User: The target is an mRNA interferase, and the binder is a nanobody.

Target sequence: MIGEYKRYDVVLIDFGENTIGSEQDGIRPAIIIQNDKGNIFSSTTIAMPITSNIKHLNQPTHALLKKSKENGLPYNSMILAECLRQVSEKRIIKKMGAIKNKEMREKIKEIYLANFEG

Starting nanobody: QVQLVESGGGLVQAGGSLRLSCAVSGRISKGLVLGWFRQAPGKEREFVAGIAVADGTIYVADSAKGRFTISRDNAKNSVYLQMDSLKPEDTALYYCAAILNEGGYSPDHVNYVAYWGQGTQVTVSS

A model of the two together, with the target as the first chain:
């Protein structure tokens, strides 16, 4: 089975409207972070939400993501590694672009690990 | 799922008027703008006008200001584009769209369109 989405794809996801507490909800851009073997063999993936409401950028689980033609984002945005979530691929509305910049990919790894390491 | 169905396109002479309608089915997230893009032959899709679901904020592209009016009927779950003083350069396929809008920005980027309609043709003759 060939996976439609790959790690570092920037996608538009419907996270749903029935959230509890501070959970992310609604339609948002997000970055696929699940490895590509997982993306090929599962109907779910793991994504980090993206917001254009840039607050607390110095938090270790946050990273600035500048808009670009490659990533498809229309606004400078912030990645929320602490809000990563497993989602069904059926929640993915479309692919907007991908992150190809090596420095940005390393930063995404850093904020992922920052959430784990504390 | 959200579905968008346009109607009201047609042929009209320059200076004339048309009203486009977009019937919206399904639940509409409050973070969306409902509105219109258009695509003329050989050109990219461009934003025309939109209205925010949450608070009714209206956005109108410069090319349409003063001539086009967007409105929403919540009871009918429909969005309308009143186009007055039409010009031949308004000739295009008009798409109803549901557009993610994150505060402060114009909803004019195709990559933030979550749902598209099928389009309705507007042709303005001289």
């Amino acid at each position: 089975m060939i996976g439609e989405y790959k790690r570092y794809d920037v996608v538009l996801i419907d996270f749903g409207e029935n959230t509890i507490g501070s959970e992310q909800d609604g339609i948002r851009p997000a970055i696929i972070i699940q490895n590509d073997k997982g993306n090929i063999f599962s109907s779910t993936t793991i994504a980090m939400p993206i917001t254009s409401n840039i607050k607390h950028l110095n938090q270790p689980t946050h990273a600035l993501l500048k808009k670009s033609k490659e990533n498809g984002l229309p606004y400078n945005s912030m990645i929320l590694a602490e809000c990563l979530r497993q989602v069904s691929e059926k929640r993915i509305i479309k692919k907007m672009g991908a992150i190809k910049n090596k420095e940005m990919r390393e930063k995404i790894k850093e904020i992922y690990l920052a959430n784990f390491e504390g | 799922q959200v579905q968008l169905v346009e109607s009201g396109g047609g042929l009209v002479q320059a200076g004339g008027s048309l009203r486009l309608s977009c019937a919206v089915s399904g639940r509409i997230s409050k973070g969306l703008v409902l509105g219109w893009f258009r695509q003329a032959p050989g050109k990219e899709r461009e934003f025309v006008a939109g209205i925010a679901v949450a608070d009714g904020t209206i956005y109108v592209a410069d090319s349409a200001k003063g001539r086009f009016t967007i409105s929403r009927d919540n009871a009918k779950n429909s969005v309308y584009l009143q186009m007055d003083s039409l010009k031949p350069e308004d000739t295009a396929l008009y798409y109803c769209a549901a557009i993610l809008n994150e505060g402060g920005y114009s909803p004019d980027h195709v990559n933030y369109v979550a749902y598209w309609g099928q389009g309705t043709q507007v042709t303005v003759s001289s």

What is the site like?

Advisor: It spans target strands carrying D14, I27, R28, P29, I93, K94 and M96, and loops carrying E17, S52, G72, P74 and Y75. The nanobody meets it mainly through CDR3, with some help from CDR1. Numbering is sequential along each chain, with no antibody scheme. All structures and binding changes here are computed, not measured.

User: How does L32→F alter the way the binder recognises the target?

Advisor: Predicted recognition worsens. In CDR1, either side chain rests against target I27, but with phenylalanine, binder A114 loses its contact with target I93. The larger ring may nudge the nanobody out of position.

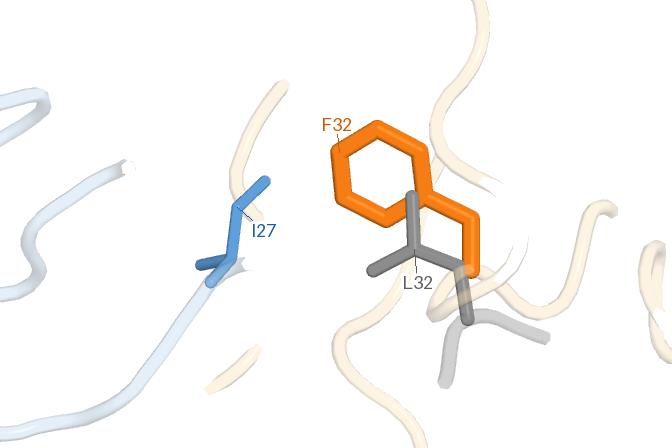
L32→F beside target I27, with the old side chain gray, the new one orange and the target blue. Here and below, any dashes link polar atoms that lie close in one sampled model; the description keeps to bonds found in a majority of the models.

User: Could Y112→R give the binder a tighter hold?

Advisor: No, a far looser hold is predicted. This CDR3 tyrosine lies against target P29, P74, Y75 and M96, whereas arginine keeps only P74. A flexible, charged side chain seems a poor substitute for a flat ring on this largely nonpolar patch.

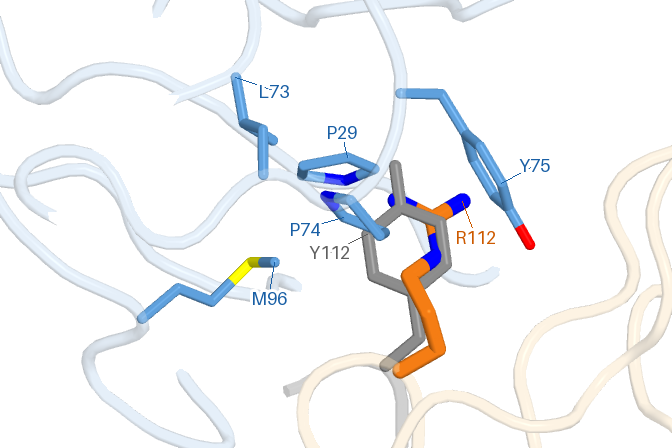
Y112→R among target P29, L73, P74, Y75 and M96.

User: True or false: N111→Y strengthens binding.

Advisor: False; modelled binding gets much weaker. The CDR3 asparagine hydrogen-bonds to the backbone of target G72. Tyrosine merely presses against that glycine, although its own backbone still bonds to target K94. Trading a compact polar contact for bulk probably explains the loss.

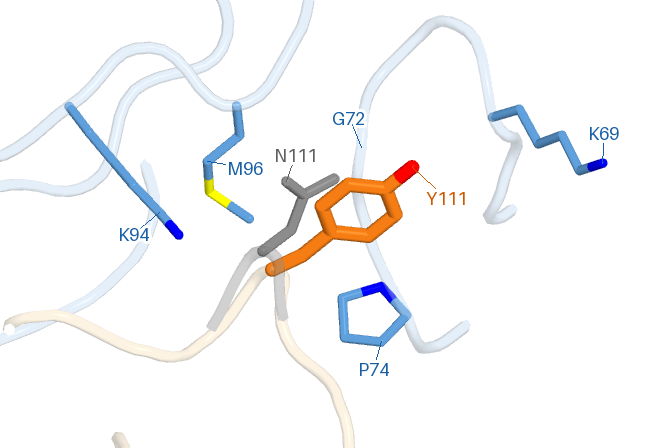
N111→Y with target G72, P74 and K94.

User: Would S106→N tighten or loosen the grip?

Advisor: Neither, by the predictions. This CDR3 position hydrogen-bonds to target Y75 through its backbone, which asparagine can do just as serine does. The starting nanobody remains the current lead.

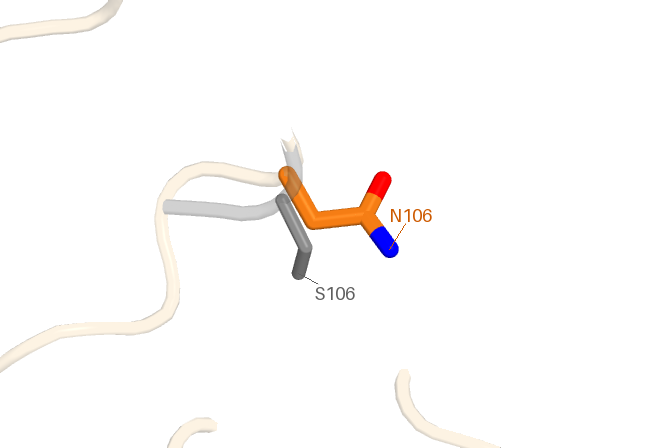
S106→N, with no target residue near enough to be drawn.

User: Tighter or looser binding after A114→Y?

Advisor: Much looser, as modelled. Alanine in CDR3 touches target I93, and tyrosine reaches target I27 as well. The contacts alone don't explain the drop, though there may be too little room for a ring.

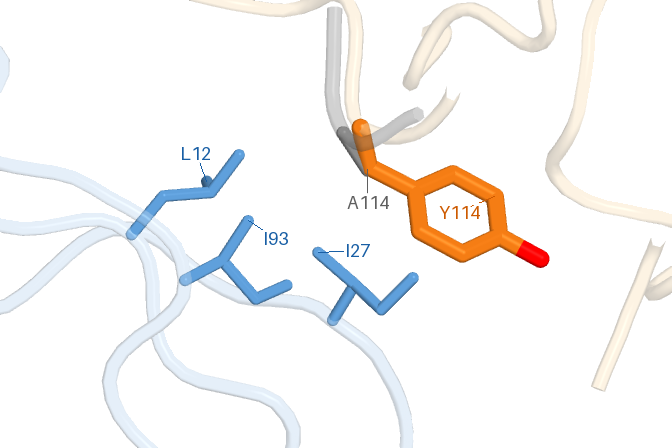
A114→Y with target L12, I27 and I93.

User: If we swap in A114→F, does the binder hold on any differently?

Advisor: Yes, it is expected to lose much of its hold. Phenylalanine also spans target I27 and I93, while binder L32 comes off I27. Both rings fare badly, which points to bulk rather than tyrosine's hydroxyl.

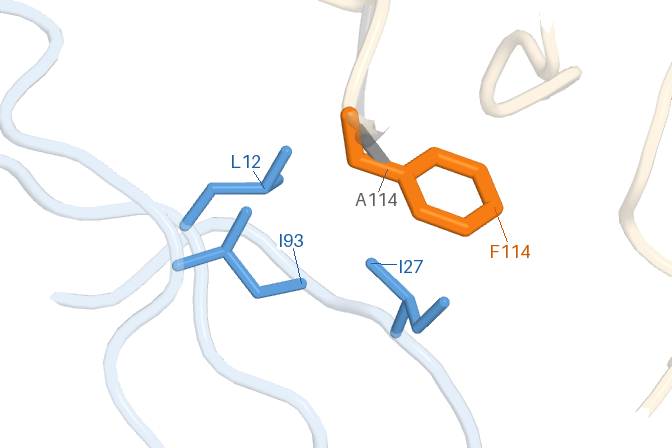
A114→F with target L12, I27 and I93.

User: How does I28→D/V113→Y/Y115→F alter recognition?

Advisor: Predicted recognition worsens greatly. Beforehand, binder I28 in CDR1 grazes target E17, while in CDR3 the V113 backbone bonds to target K94 and Y115 leans on target I27. The variant cannot be placed reliably on the target, so its contacts are unknown and no single mutation can be blamed.

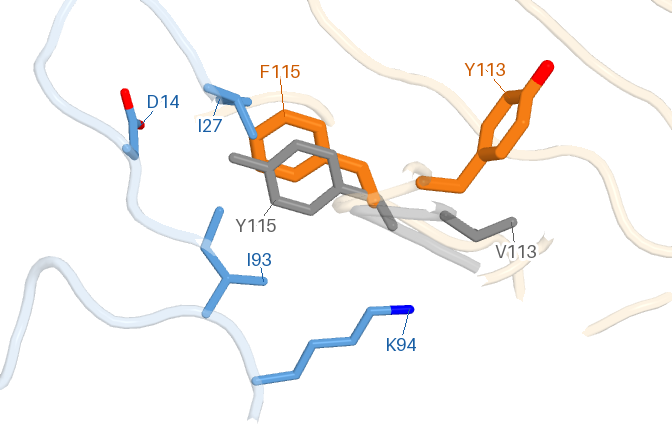
V113→Y and Y115→F with target D14, I27, I93 and K94.

User: Could I28→M/S29→L/S106→I give a tighter hold?

Advisor: No, the computed hold stays similar. Binder position 28 still only brushes target E17, and 106 keeps its backbone bond to target Y75. Leucine at 29 settles against target E17, G26 and I27, which serine hardly reaches, but binder A114 leaves target I93. The gain and loss may cancel.

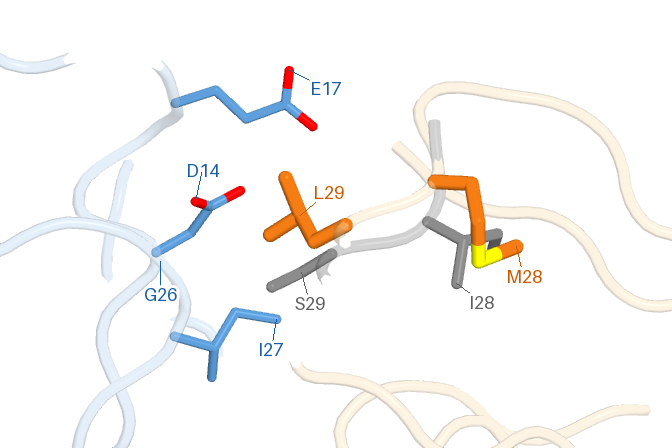
I28→M and S29→L with target D14, E17, G26 and I27.

User: True or false: S29→R/Y105→H/N111→S strengthens binding.

Advisor: True, predicted binding improves, and this variant becomes the current lead. Where serine makes only glancing contact, CDR1's new arginine forms salt bridges with target D14 and E17 and lies along G16 and I27. In CDR3, H105 keeps tyrosine's contact with target Y75, and S111 preserves asparagine's hydrogen bonds to target G72 and K94. Positive charge beside an acidic patch is the likeliest benefit, but this round doesn't isolate it.

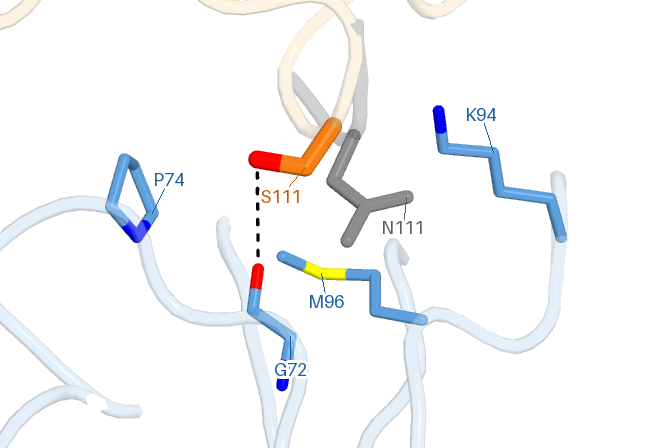
N111→S with target G72, P74, K94 and M96.

User: Would Y112→L tighten or loosen the current lead's grip?

Advisor: Loosen it, in the predictions. Leucine keeps target P74 and Y75 but gives up P29 and M96, although binder L100 now touches P29. Being nonpolar is apparently not enough without the ring's reach.

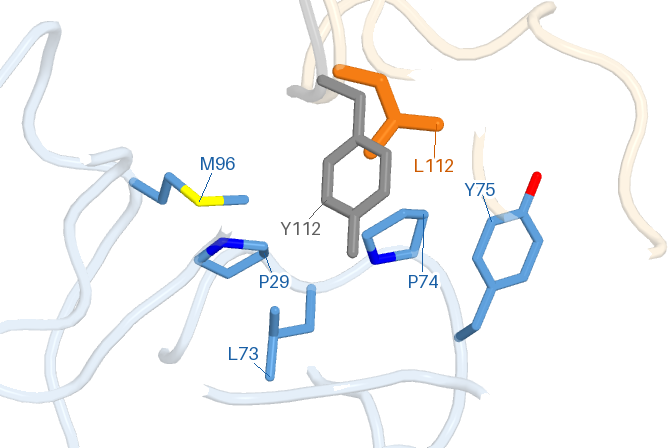
Y112→L among target P29, P74, Y75 and M96.

User: Tighter or looser after E102→F?

Advisor: Looser, as computed. This CDR3 glutamate forms a salt bridge with target R28 and hydrogen-bonds to the side chain and backbone of target S52. Phenylalanine instead rests on target P29, T51 and S52, and binder Y112 loses P29. The new packing apparently cannot repay the lost polar bonds.

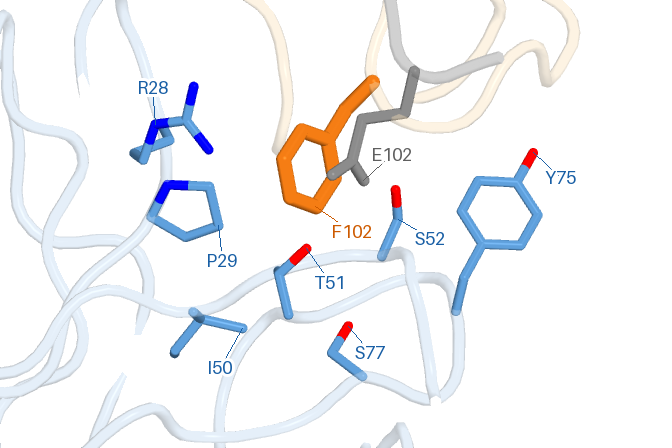
E102→F with target R28, P29, T51 and S52.

User: If we swap in L100→Y/Y112→V/Y115→F, does the binder hold on any differently?

Advisor: Not really; the predicted hold is about the same, so the current lead stays. Valine at 112 retains only target P74, but tyrosine at 100 trades leucine's contact with target I27 for L12, R28 and P29. Binder F115 sits more closely on target I27 than tyrosine does. Elsewhere, binder K30 and E102 gain hydrogen bonds, while H109 slips off target Y75. The gains may offset the smaller side chain at 112.

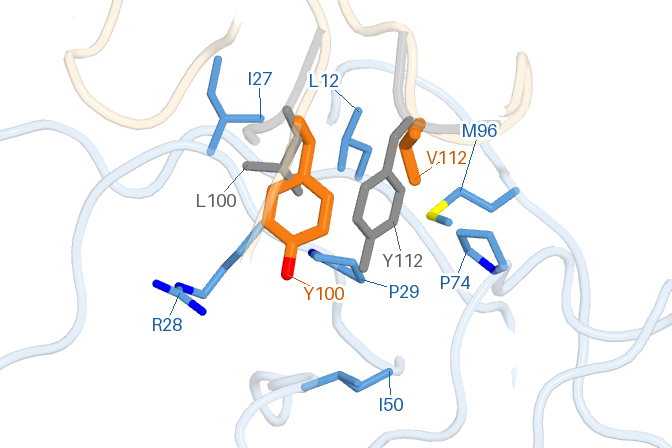
L100→Y and Y112→V with target L12, I27, R28, P29 and P74.

User: How does R27→I/S106→D/Y112→G alter recognition?

Advisor: Modelled recognition worsens. Isoleucine removes CDR1's salt bridge from position 27 to target E17, and glycine at 112 leaves just a trace of contact with target P74. Binder D106 keeps the backbone bond to target Y75. Other losses include binder R29's bridge to target E17 and V110's bond to target K94, so several causes are plausible.

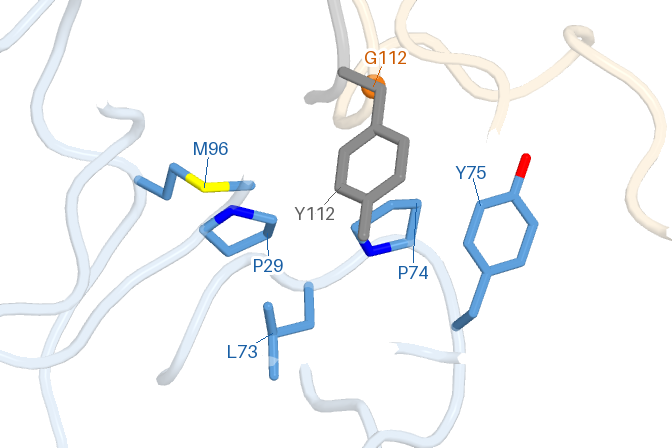
Y112→G among target P29, P74, Y75 and M96.

User: Could Y112→W give a tighter hold?

Advisor: No, a looser one is expected. Tryptophan keeps target P29, P74 and Y75 but misses M96. Binder K30 and E102 gain hydrogen bonds, so the contacts only partly explain the result; the larger ring may fit less neatly.

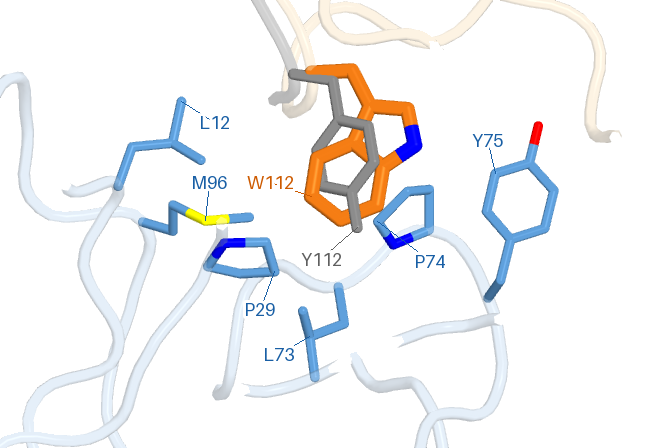
Y112→W among target L12, P29, P74, Y75 and M96.

User: True or false: L100→F strengthens binding.

Advisor: True, computed binding improves, and the mutation joins the current lead. Leucine in CDR3 touches target I27, while phenylalanine extends across R28 and P29 too. Binder H105 and H109 also gain hydrogen bonds to target S52 and Y75, respectively. A flat ring probably covers this strand better and may help settle the loop.

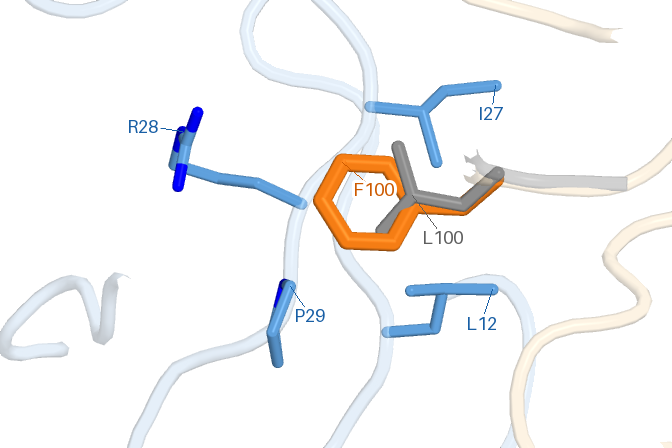
L100→F with target L12, I27, R28 and P29.

User: Would G31→N tighten or loosen the grip?

Advisor: Tighten it, by the predictions, so it is carried forward. The CDR1 glycine has no stable contact, whereas asparagine nestles against target G26 and hydrogen-bonds to the backbone of target I27. Nearby contacts shift: binder R29 gains target G26 but loses its bridge to E17, and target I27 meets binder A114 in place of F100. The new hydrogen bond plausibly tips the balance.

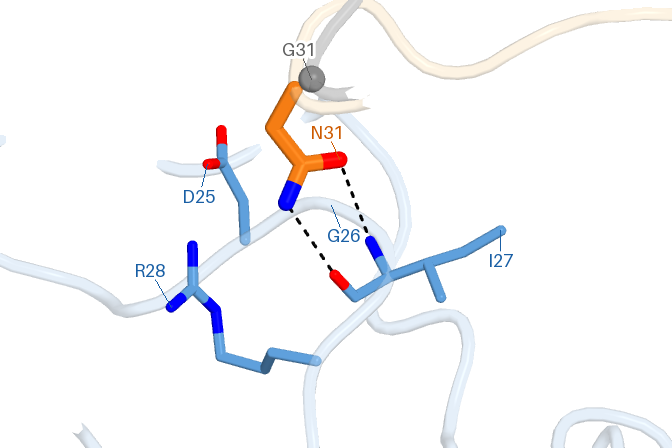
G31→N with target D25, G26, I27 and R28.

User: Tighter or looser after L32→I/F100→Y/Y115→I?

Advisor: Far looser, as modelled. Binder I32 keeps target I27, and Y100 adds it to R28 and P29, but isoleucine at 115 loses it and finds no lasting partner. Binder R29 also stops packing against target D14, and K30 loses its bond to target E17. Losing the ring at 115 is a reasonable suspect, though the mutations aren't separated.

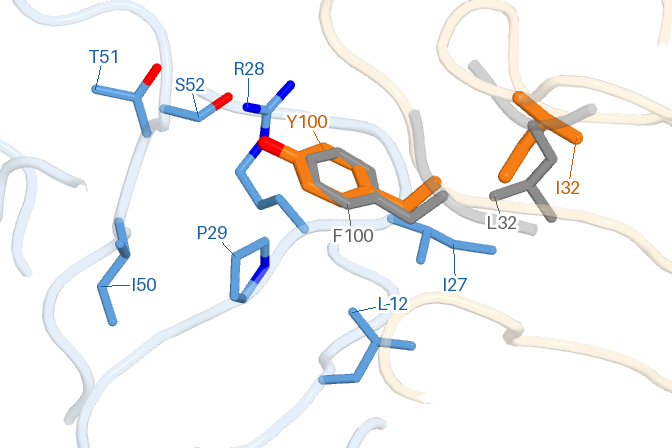
L32→I and F100→Y with target L12, I27, R28 and P29.

User: If we swap in Y112→S, does the binder hold on any differently?

Advisor: Yes, it is predicted to lose hold. Tyrosine covers target P74, Y75 and M96, while serine only skims P74 and Y75. Binder R27's bridge to target E17 and H109's hydrogen bond to target Y75 also disappear. A hydroxyl without the ring seems unable to fill the space.

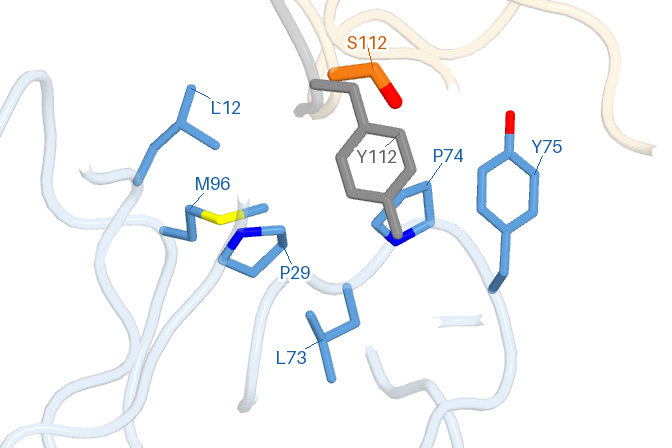
Y112→S among target P29, P74, Y75 and M96.

User: Which design comes out best overall?

Advisor: The one carrying S29→R/G31→N/L100→F/Y105→H/N111→S. It is predicted to bind far better than the starting nanobody, and its interface is modelled with confidence.

Final sequence: QVQLVESGGGLVQAGGSLRLSCAVSGRIRKNLVLGWFRQAPGKEREFVAGIAVADGTIYVADSAKGRFTISRDNAKNSVYLQMDSLKPEDTALYYCAAIFNEGGHSPDHVSYVAYWGQGTQVTVSS

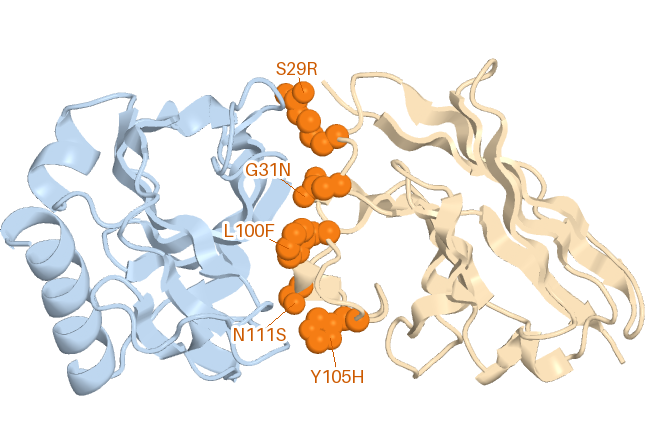
The whole final complex, with the target pale blue, the binder pale orange and the side chains that differ from the start as orange spheres.

User: What does this target want from a binder?

Advisor: In CDR1, the predictions favor positive charge facing the target's acidic patch, with binder R27 paired to target E17 and binder R29 to target D14, though neither is tested alone. They also favor asparagine at 31 to bond with the backbone of target I27, a residue that binder L32, A114 and Y115 pack around.

In CDR3, they favor phenylalanine at 100 over target R28 and P29, glutamate at 102 for target R28 and S52, and tyrosine at 112 against target P74, Y75 and M96. No lone replacement tried at 112 matches tyrosine, and valine breaks even in the company of other mutations. A small polar residue at 111 suits the backbone of target G72. Binder H105 and H109 meet target Y75, and the backbone at 110, 111 and 113 bonds to target K94. Position 106, also working through its backbone, appears tolerant.

The predictions argue against rings at 32, 102, 111 and 114 and, less certainly, against removing the ring at 115. Extra contact is no guarantee: an aromatic side chain reaches more of the target at both 100 and 114, yet of those positions only 100 rewards it with better predicted binding.